# Engineering a nanobody against a DUF2442 protein

The target is a bacterial DUF2442 domain-containing protein.

Target sequence: MPRVVKVEPRADYCLYAKFSDGVEGEVDLSQRLFGPVFEPLREVSLFNQASIDEYGVICWPNGADLAPDALHAQLLAAVSVQR

Starting nanobody, numbered sequentially rather than by an antibody scheme: DVQLVESGGGLVQAGGSLRLSCAASGFTFSSYGMYWGRQAPGKGREWVSGITRSGSSSAYASSVKGRFTISRDNAKNTLYLQMNNLKPEDTALYYCARIGSLLSPDGGQDYWGQGTQVTVSS

Backbone model:
Amino acid sequence: MPRVVKVEPRADYCLYAKFSDGVEGEVDLSQRLFGPVFEPLREVSLFNQASIDEYGVICWPNGADLAPDALHAQLLAAVSVQR
Amino acid sequence: DVQLVESGGGLVQAGGSLRLSCAASGFTFSSYGMYWGRQAPGKGREWVSGITRSGSSSAYASSVKGRFTISRDNAKNTLYLQMNNLKPEDTALYYCARIGSLLSPDGGQDYWGQGTQVTVSS
Repeated sequence: MPRVVKVEPRADYCLYAKFSDGVEGEVDLSQRLFGPVFEPLREVSLFNQASIDEYGVICWPNGADLAPDALHAQLLAAVSVQR
Repeated sequence: DVQLVESGGGLVQAGGSLRLSCAASGFTFSSYGMYWGRQAPGKGREWVSGITRSGSSSAYASSVKGRFTISRDNAKNTLYLQMNNLKPEDTALYYCARIGSLLSPDGGQDYWGQGTQVTVSS
């Protein structure tokens, strides 16, 4: 299982992520921030606290996280569409 | 089956303390972030405090910061909320919840328990 090795918050609720196998890119989370855990991430100061936990998973201090397999597959699909 | 069972609620005087517990079963507890929420009479649900899967980071609503402490024991599959300096406005049904991961196939759906009642008298 590839692990996330780098995460950078970007504007407009986007994240840059890089995995241990070299898969990388941006994901747009703006359409996903609903419910009691993810809606608070619309506060930019909390969104910008994205980090990588000891399991190689992108997470926020309130316990929110991203599914690493789904993120990896999404970024990998974006790479294969490029020339 | 995912099960979350809260306990430790009760009646307490203002200024007092309570410790809530949430016993988890039916899933790998250490693989999920967790949070406590509450619902006061006649009000909507309020997120209170959340904690990462390892317990390395936590966050609090401004109304409870400095008074409440979230923690977890992954060996015992238990989430905790230490509540100090309780106020009448803290009166609510408190529930724990397992956080669904963003982008997951189930849309990141949370699972939550039935809750434990906390009543703070003035």

Every structure and effect described here is predicted by computation rather than measured.

## 1. Tyr35Val/Arg53Val/Ser54Met

Predicted affinity after Tyr35Val/Arg53Val/Ser54Met, in the binder's CDR1 and CDR2, turns out lower. Neither this design nor the starting nanobody docks convincingly, so contacts can't explain the drop. The starting sequence remains the template, meaning the best design so far and the basis for the next.

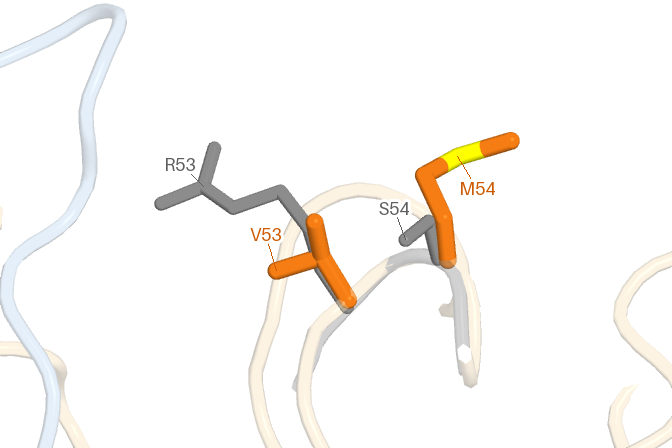
Arg53Val/Ser54Met, with the old binder overlaid on the new pose, old side chains gray and new ones orange; target residues, blue in close-ups, are too distant to appear. The close-ups each come from a single predicted structure, whose polar contacts are dashed; the description keeps to bonds found in a majority of the models.

## 2. Leu102Tyr

Leu102Tyr, in CDR3, is predicted to bind more loosely than the template. It swaps an aliphatic side chain for a larger phenol, but with no trustworthy pose for either version, the cause is unclear. Leucine stays.

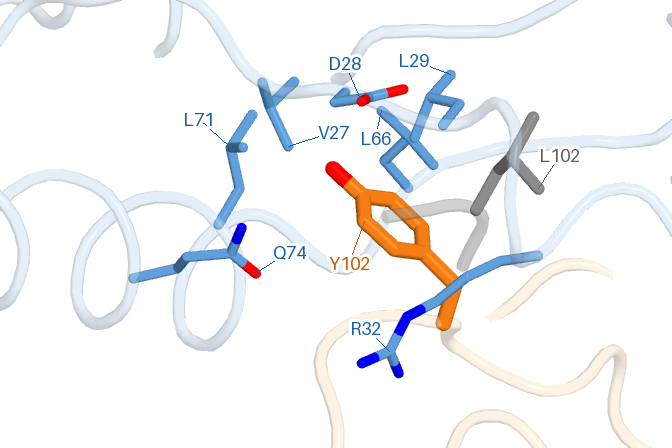
Leu102Tyr near target Leu29, Arg32, Leu66 and Leu71, with the old binder overlaid on the new pose.

## 3. Gly33His/Ile99Phe/Ser101Lys

The Gly33His/Ile99Phe/Ser101Lys variant is expected to lose affinity. These substitutions add bulk to CDR1 and CDR3, and docking remains too uncertain to interpret. None is kept.

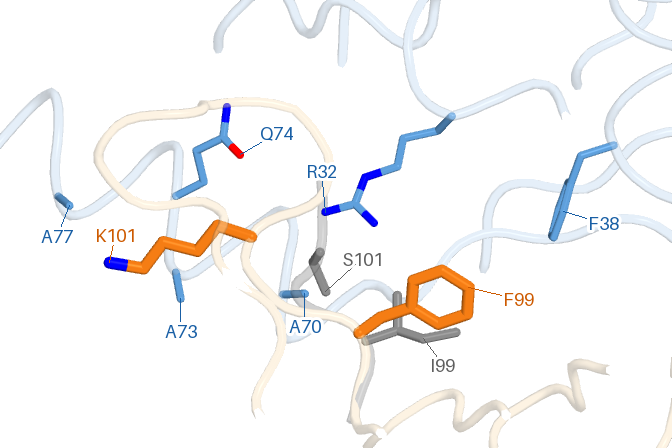
Ile99Phe/Ser101Lys near target Arg32, Phe38 and Gln74, with the old binder overlaid on the new pose.

## 4. Tyr35Ser

Tyr35Ser, in CDR1, is a predicted improvement and becomes the template. Ser35 only grazes target Val37, so its own contact hardly explains the gain. Removing the ring may ease docking in this particular sequence.

There is now a credible pose. Binder Leu102 lies against target Arg32, Leu33, Phe38, Trp60 and Leu66, while CDR2 runs along target Pro61 and Asn62.

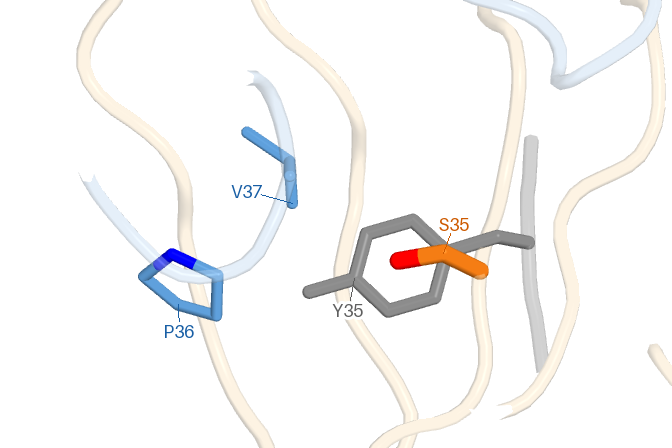
Tyr35Ser beside target Pro36 and Val37.

## 5. Leu103Phe

Leu103Phe in the binder is expected to lower affinity sharply, and is dropped. In the template, this CDR3 leucine nestles among target Leu29, Arg32, Leu66 and Leu71. With phenylalanine, no reliable pose emerges. Both residues are hydrophobic, which suggests that shape matters here too.

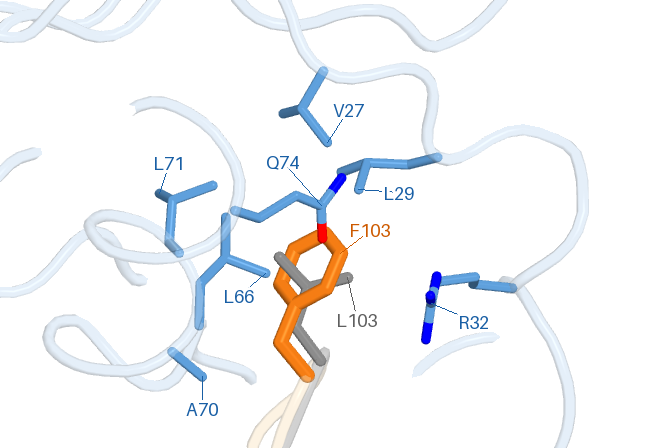
Leu103Phe among target Leu29, Arg32, Leu66 and Leu71.

## 6. Ser54Tyr/Leu103Phe/Asp106Asn

Against the template, Ser54Tyr/Leu103Phe/Asp106Asn is computed to be worse and is discarded. Binder Ser54 and Asp106 have no consistent partners, whereas Tyr54 reaches target Tyr55 and Val57, and Asn106 brushes target Phe34. Phe103 loses target Leu66 but adds Val27, Ala70 and Gln74, so a ring can fit here.

The pose shifts, however, and binder Ile51 loses its backbone hydrogen bond to target Asn62. The new contacts may not repay what the move costs.

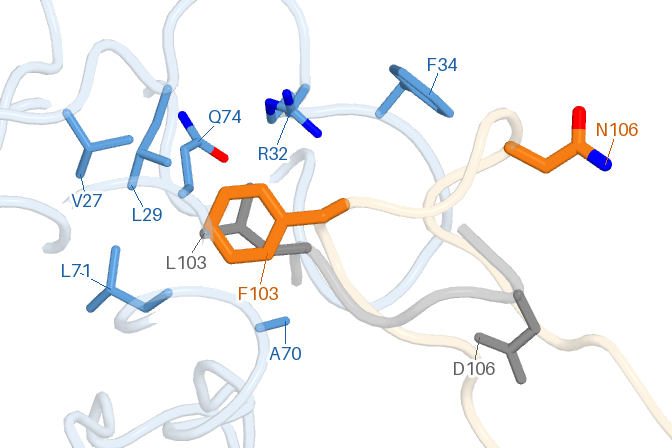
Leu103Phe/Asp106Asn with target Val27, Leu29, Arg32, Phe34 and Leu71.

## 7. Ser58Met

Modelled affinity following Ser58Met comes out lower, so serine stays. This CDR2 residue makes a backbone-to-backbone hydrogen bond with target Pro61, and methionine leaves the docking uncertain. Since methionine has the same backbone, that bond alone doesn't explain the loss.

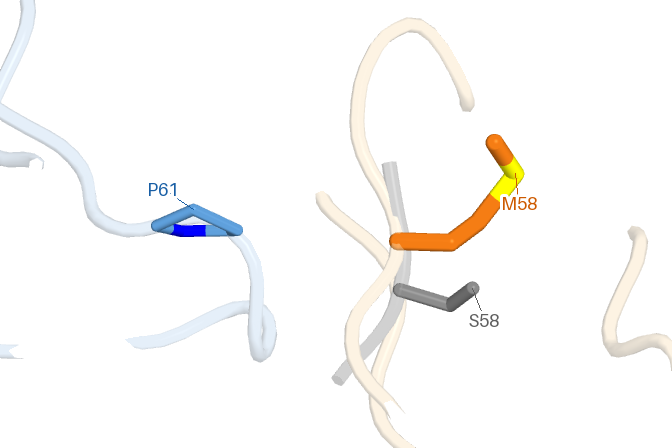
Ser58Met beside target Pro61.

## 8. Leu103Tyr

Leu103Tyr is predicted to bind far more loosely than the template and is dropped. Leucine's packing against target Leu29, Arg32, Leu66 and Leu71 gives way to an unresolved pose. As with phenylalanine alone, a flat ring probably suits this arrangement poorly, and the hydroxyl adds polarity to a mostly greasy patch.

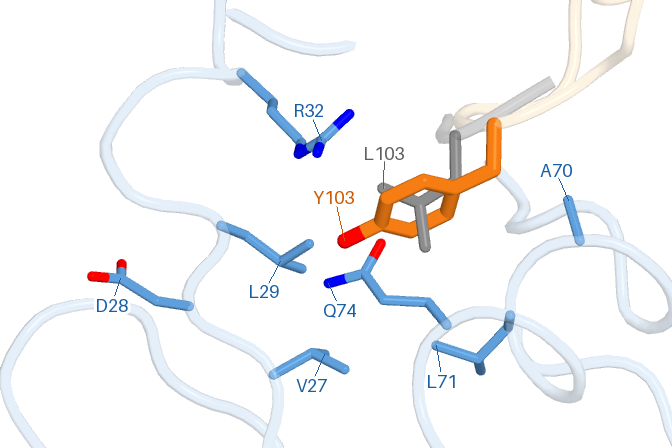
Leu103Tyr near target Val27, Leu29, Arg32 and Leu71.

## 9. Thr52Ser/Ser57Lys/Gln109Tyr

The Thr52Ser/Ser57Lys/Gln109Tyr variant is expected to lose affinity, so the template stands. Binder Thr52 and Ser57 both rest on target Pro61, while binder Gln109 has no regular partner. The variant can't be placed reliably. Disturbed CDR2 packing is plausible, but the three effects can't be separated.

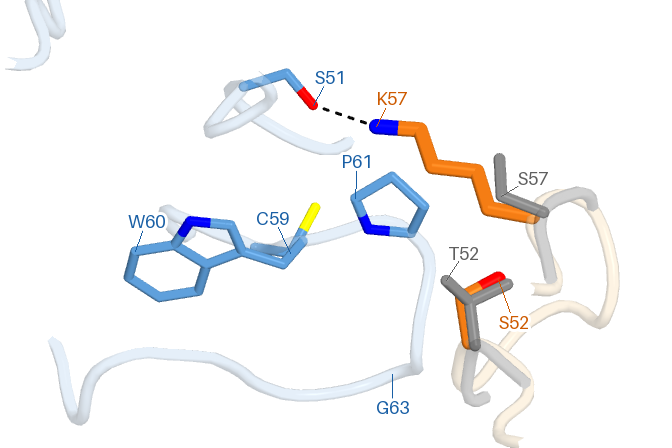
Thr52Ser/Ser57Lys near target Cys59, Trp60, Pro61 and Gly63.

## 10. Leu102Glu/Leu103Thr/Asp110Leu

Leu102Glu/Leu103Thr/Asp110Leu is a large predicted setback and is not kept. The template's two leucines cover the target's hydrophobic patch around Phe38, Leu66 and Leu71, and binder Asp110 meets target Val37. The variant has no convincing pose. Burying a charge and a hydroxyl in place of the leucines would be costly, which may contribute.

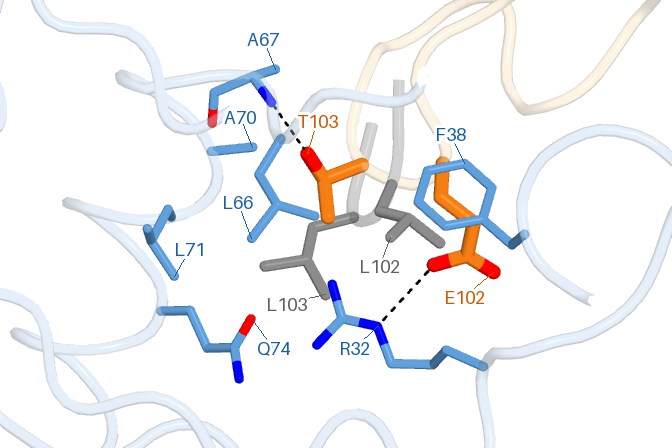
Leu102Glu/Leu103Thr with target Arg32, Phe38, Leu66 and Leu71.

## 11. Gly33Phe/Ala59Val/Leu102Lys

Gly33Phe/Ala59Val/Leu102Lys in the binder is expected to lower affinity greatly, leaving the template unchanged. Binder Gly33 skims target Gly63, Ala59 sits against target Asn62, and Leu102 occupies the hydrophobic patch. After substitution, docking becomes unreliable. Crowding at the first two sites or a buried charge at the third could be responsible.

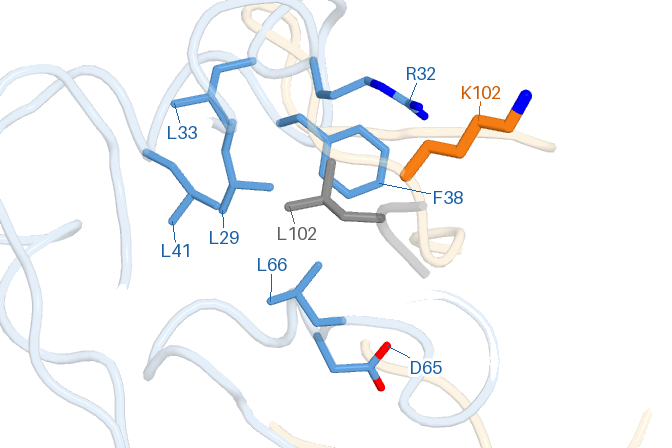
Leu102Lys near target Arg32, Leu33, Phe38 and Leu66, with the variant overlaid on the template's pose.

## 12. Ser35Tyr/Ser54Tyr/Ile99Val

Compared with the template, Ser35Tyr/Ser54Tyr/Ile99Val is computed to be far better, and all three substitutions carry forward. Where Ser35 only grazes the target, the restored Tyr35 lies against its Pro36 and Val37. Binder position 54 goes from no stable contact to packing against target Met1, Tyr55 and Val57. Both surfaces offer nonpolar groups suited to an aromatic ring. The smaller Val99 keeps target Val37 and Phe38 but releases Gly63 and Ala64.

The pose shifts too. Binder Trp47 moves from target Pro40 to Pro36, Ile51 loses its hydrogen bond to target Asn62, and the Arg53 backbone gains one to target Asp65. Valine may leave room for Tyr35, although no substitution can claim the gain alone.

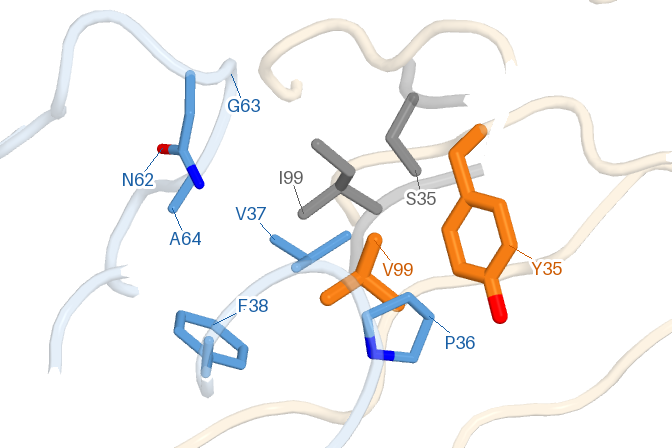
Ser35Tyr/Ile99Val with target Pro36, Val37, Phe38 and Gly63.

## 13. Arg53Glu/Leu102Ile/Leu103Ile

Predicted affinity after Arg53Glu/Leu102Ile/Leu103Ile turns out much lower, and the set is dropped. Binder Arg53 forms a salt bridge with target Asp65, which glutamate would probably repel. Leu102 now contacts target Leu29, Arg32, Phe38 and Leu66, and Leu103 contacts target Ala70 and Leu71. Isoleucine branches nearer the backbone and may fit these sites less well. The variant gives no dependable pose for checking either idea.

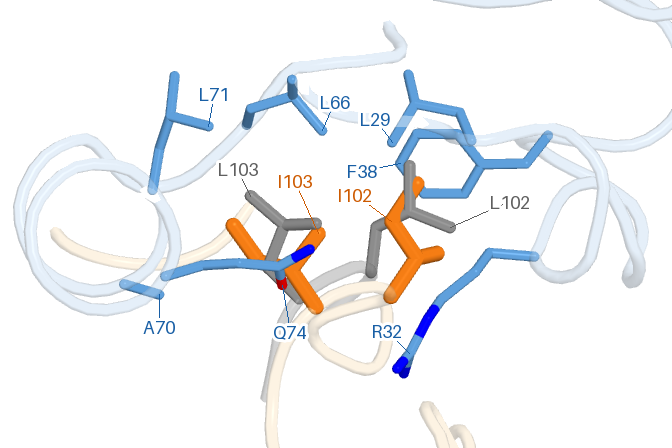
Leu102Ile/Leu103Ile among target Leu29, Phe38, Leu66 and Leu71.

## 14. Ser57Lys

Ser57Lys is predicted to bind more tightly than the template and replaces it. Serine's hydrogen bond to the backbone of target Trp60 is traded for packing against target Cys59, and binder Ser104 loses a backbone hydrogen bond to target Arg32. No new salt bridge appears, so lysine's long hydrocarbon stem may supply the benefit. Design 9 includes the same substitution, but with other changes and on an earlier template.

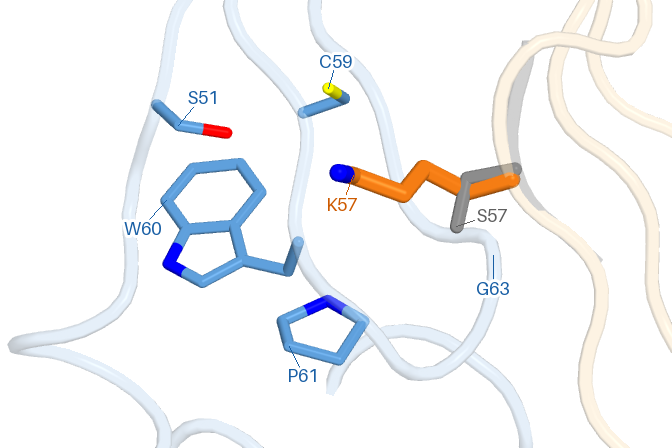
Ser57Lys near target Cys59, Trp60 and Pro61.

## 15. Gly33His

The Gly33His variant is expected to lose a great deal of affinity, so glycine stays. Binder Gly33 makes only glancing contact with target Asp65, yet histidine leaves the complex without a clear pose. Having no side chain probably lets CDR1 approach this target loop closely.

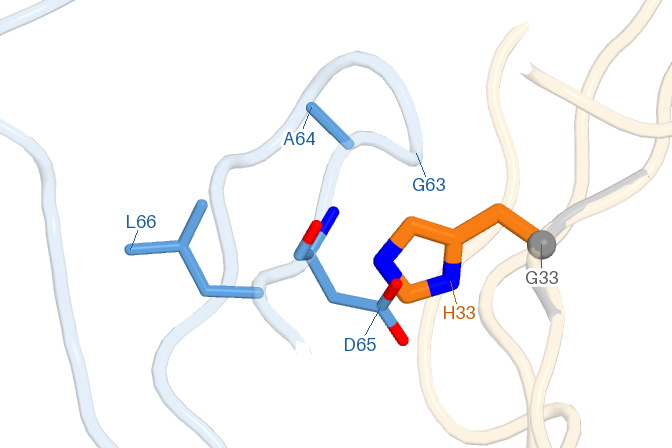
Gly33His near target Gly63, Ala64 and Asp65, with the variant overlaid on the template's pose.

## 16. Gly33Ala/Thr52Arg/Arg53His

Gly33Ala/Thr52Arg/Arg53His is a major setback in the predictions and is discarded. All three template residues touch target Asp65, with Thr52 also against target Gly63 and Arg53 against target Ala67. The variant no longer docks convincingly. Alanine and arginine may crowd this loop, while the shorter, mostly neutral histidine is unlikely to preserve the salt bridge.

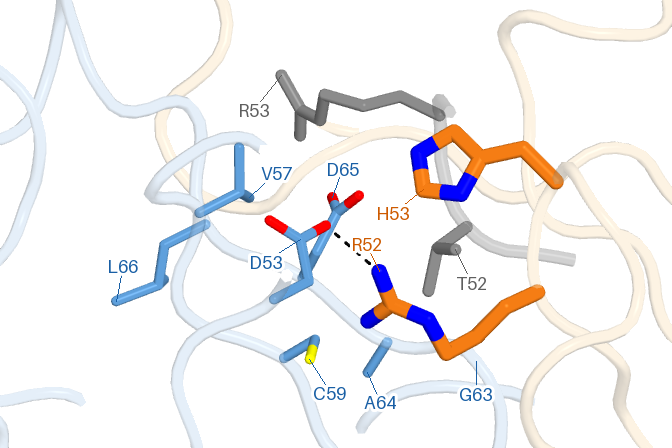
Thr52Arg/Arg53His with target Asp53, Gly63, Ala64 and Asp65.

## 17. Tyr35Ala

Tyr35Ala in the binder is expected to lower affinity steeply, so tyrosine stays. Its packing against target Pro36 and Val37 dwindles to a light touch on Val37. The pose shifts, with binder Lys57 and Ala59 settling on target Pro61, while Thr52 loses its packing and Arg53 its backbone hydrogen bond at target Asp65. The ring appears to hold this template in position, even though removing it helps the starting sequence in design 4.

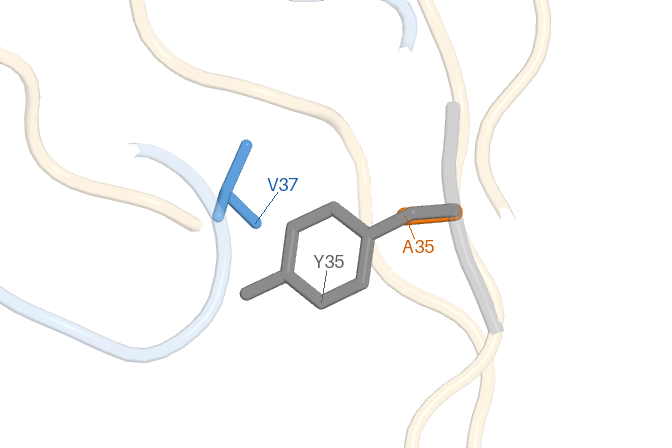
Tyr35Ala beside target Val37, with the old binder overlaid on the new pose.

## What this target wants from a binder

The best is design 14, which carries Ser54Tyr/Ser57Lys/Ile99Val relative to the start. It is predicted to be far better than the starting nanobody, with a confidently modelled interface.

Final sequence: DVQLVESGGGLVQAGGSLRLSCAASGFTFSSYGMYWGRQAPGKGREWVSGITRYGSKSAYASSVKGRFTISRDNAKNTLYLQMNNLKPEDTALYYCARVGSLLSPDGGQDYWGQGTQVTVSS

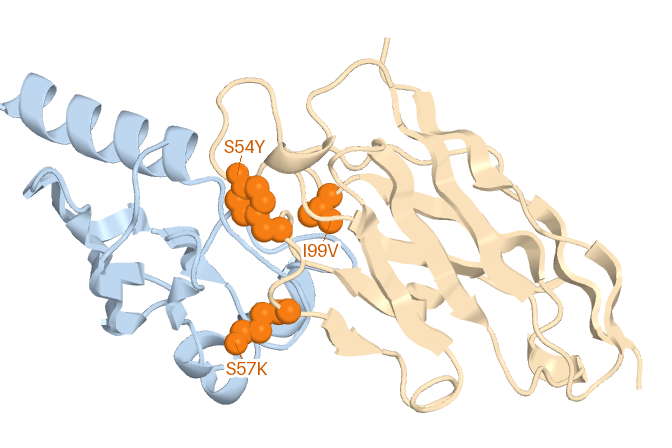
The final complex, with the target pale blue, the binder pale orange and the Ser54Tyr/Ser57Lys/Ile99Val side chains as orange spheres.

In CDR3, the predictions favor aliphatic side chains: leucines at 102 and 103 over target Leu29, Phe38, Leu66 and Leu71, and valine at 99 against target Val37 and Phe38. In that setting, they favor tyrosine at binder position 35, sharing target Pro36 with framework Trp47.

In CDR2, the favored design has Thr52 and a positive Arg53 at target Asp65, an aromatic Tyr54 against target Met1, Tyr55 and Val57, and a long Lys57 against target Cys59. Binder Ser56 adds a hydrogen bond to target Asp53.

The predictions argue against bulk at binder position 33, aromatic rings at 102 or 103, and trimming Tyr35 in the final pose. Charge at 102 and replacing Arg53 also look unfavorable, although that evidence comes only from combined substitutions.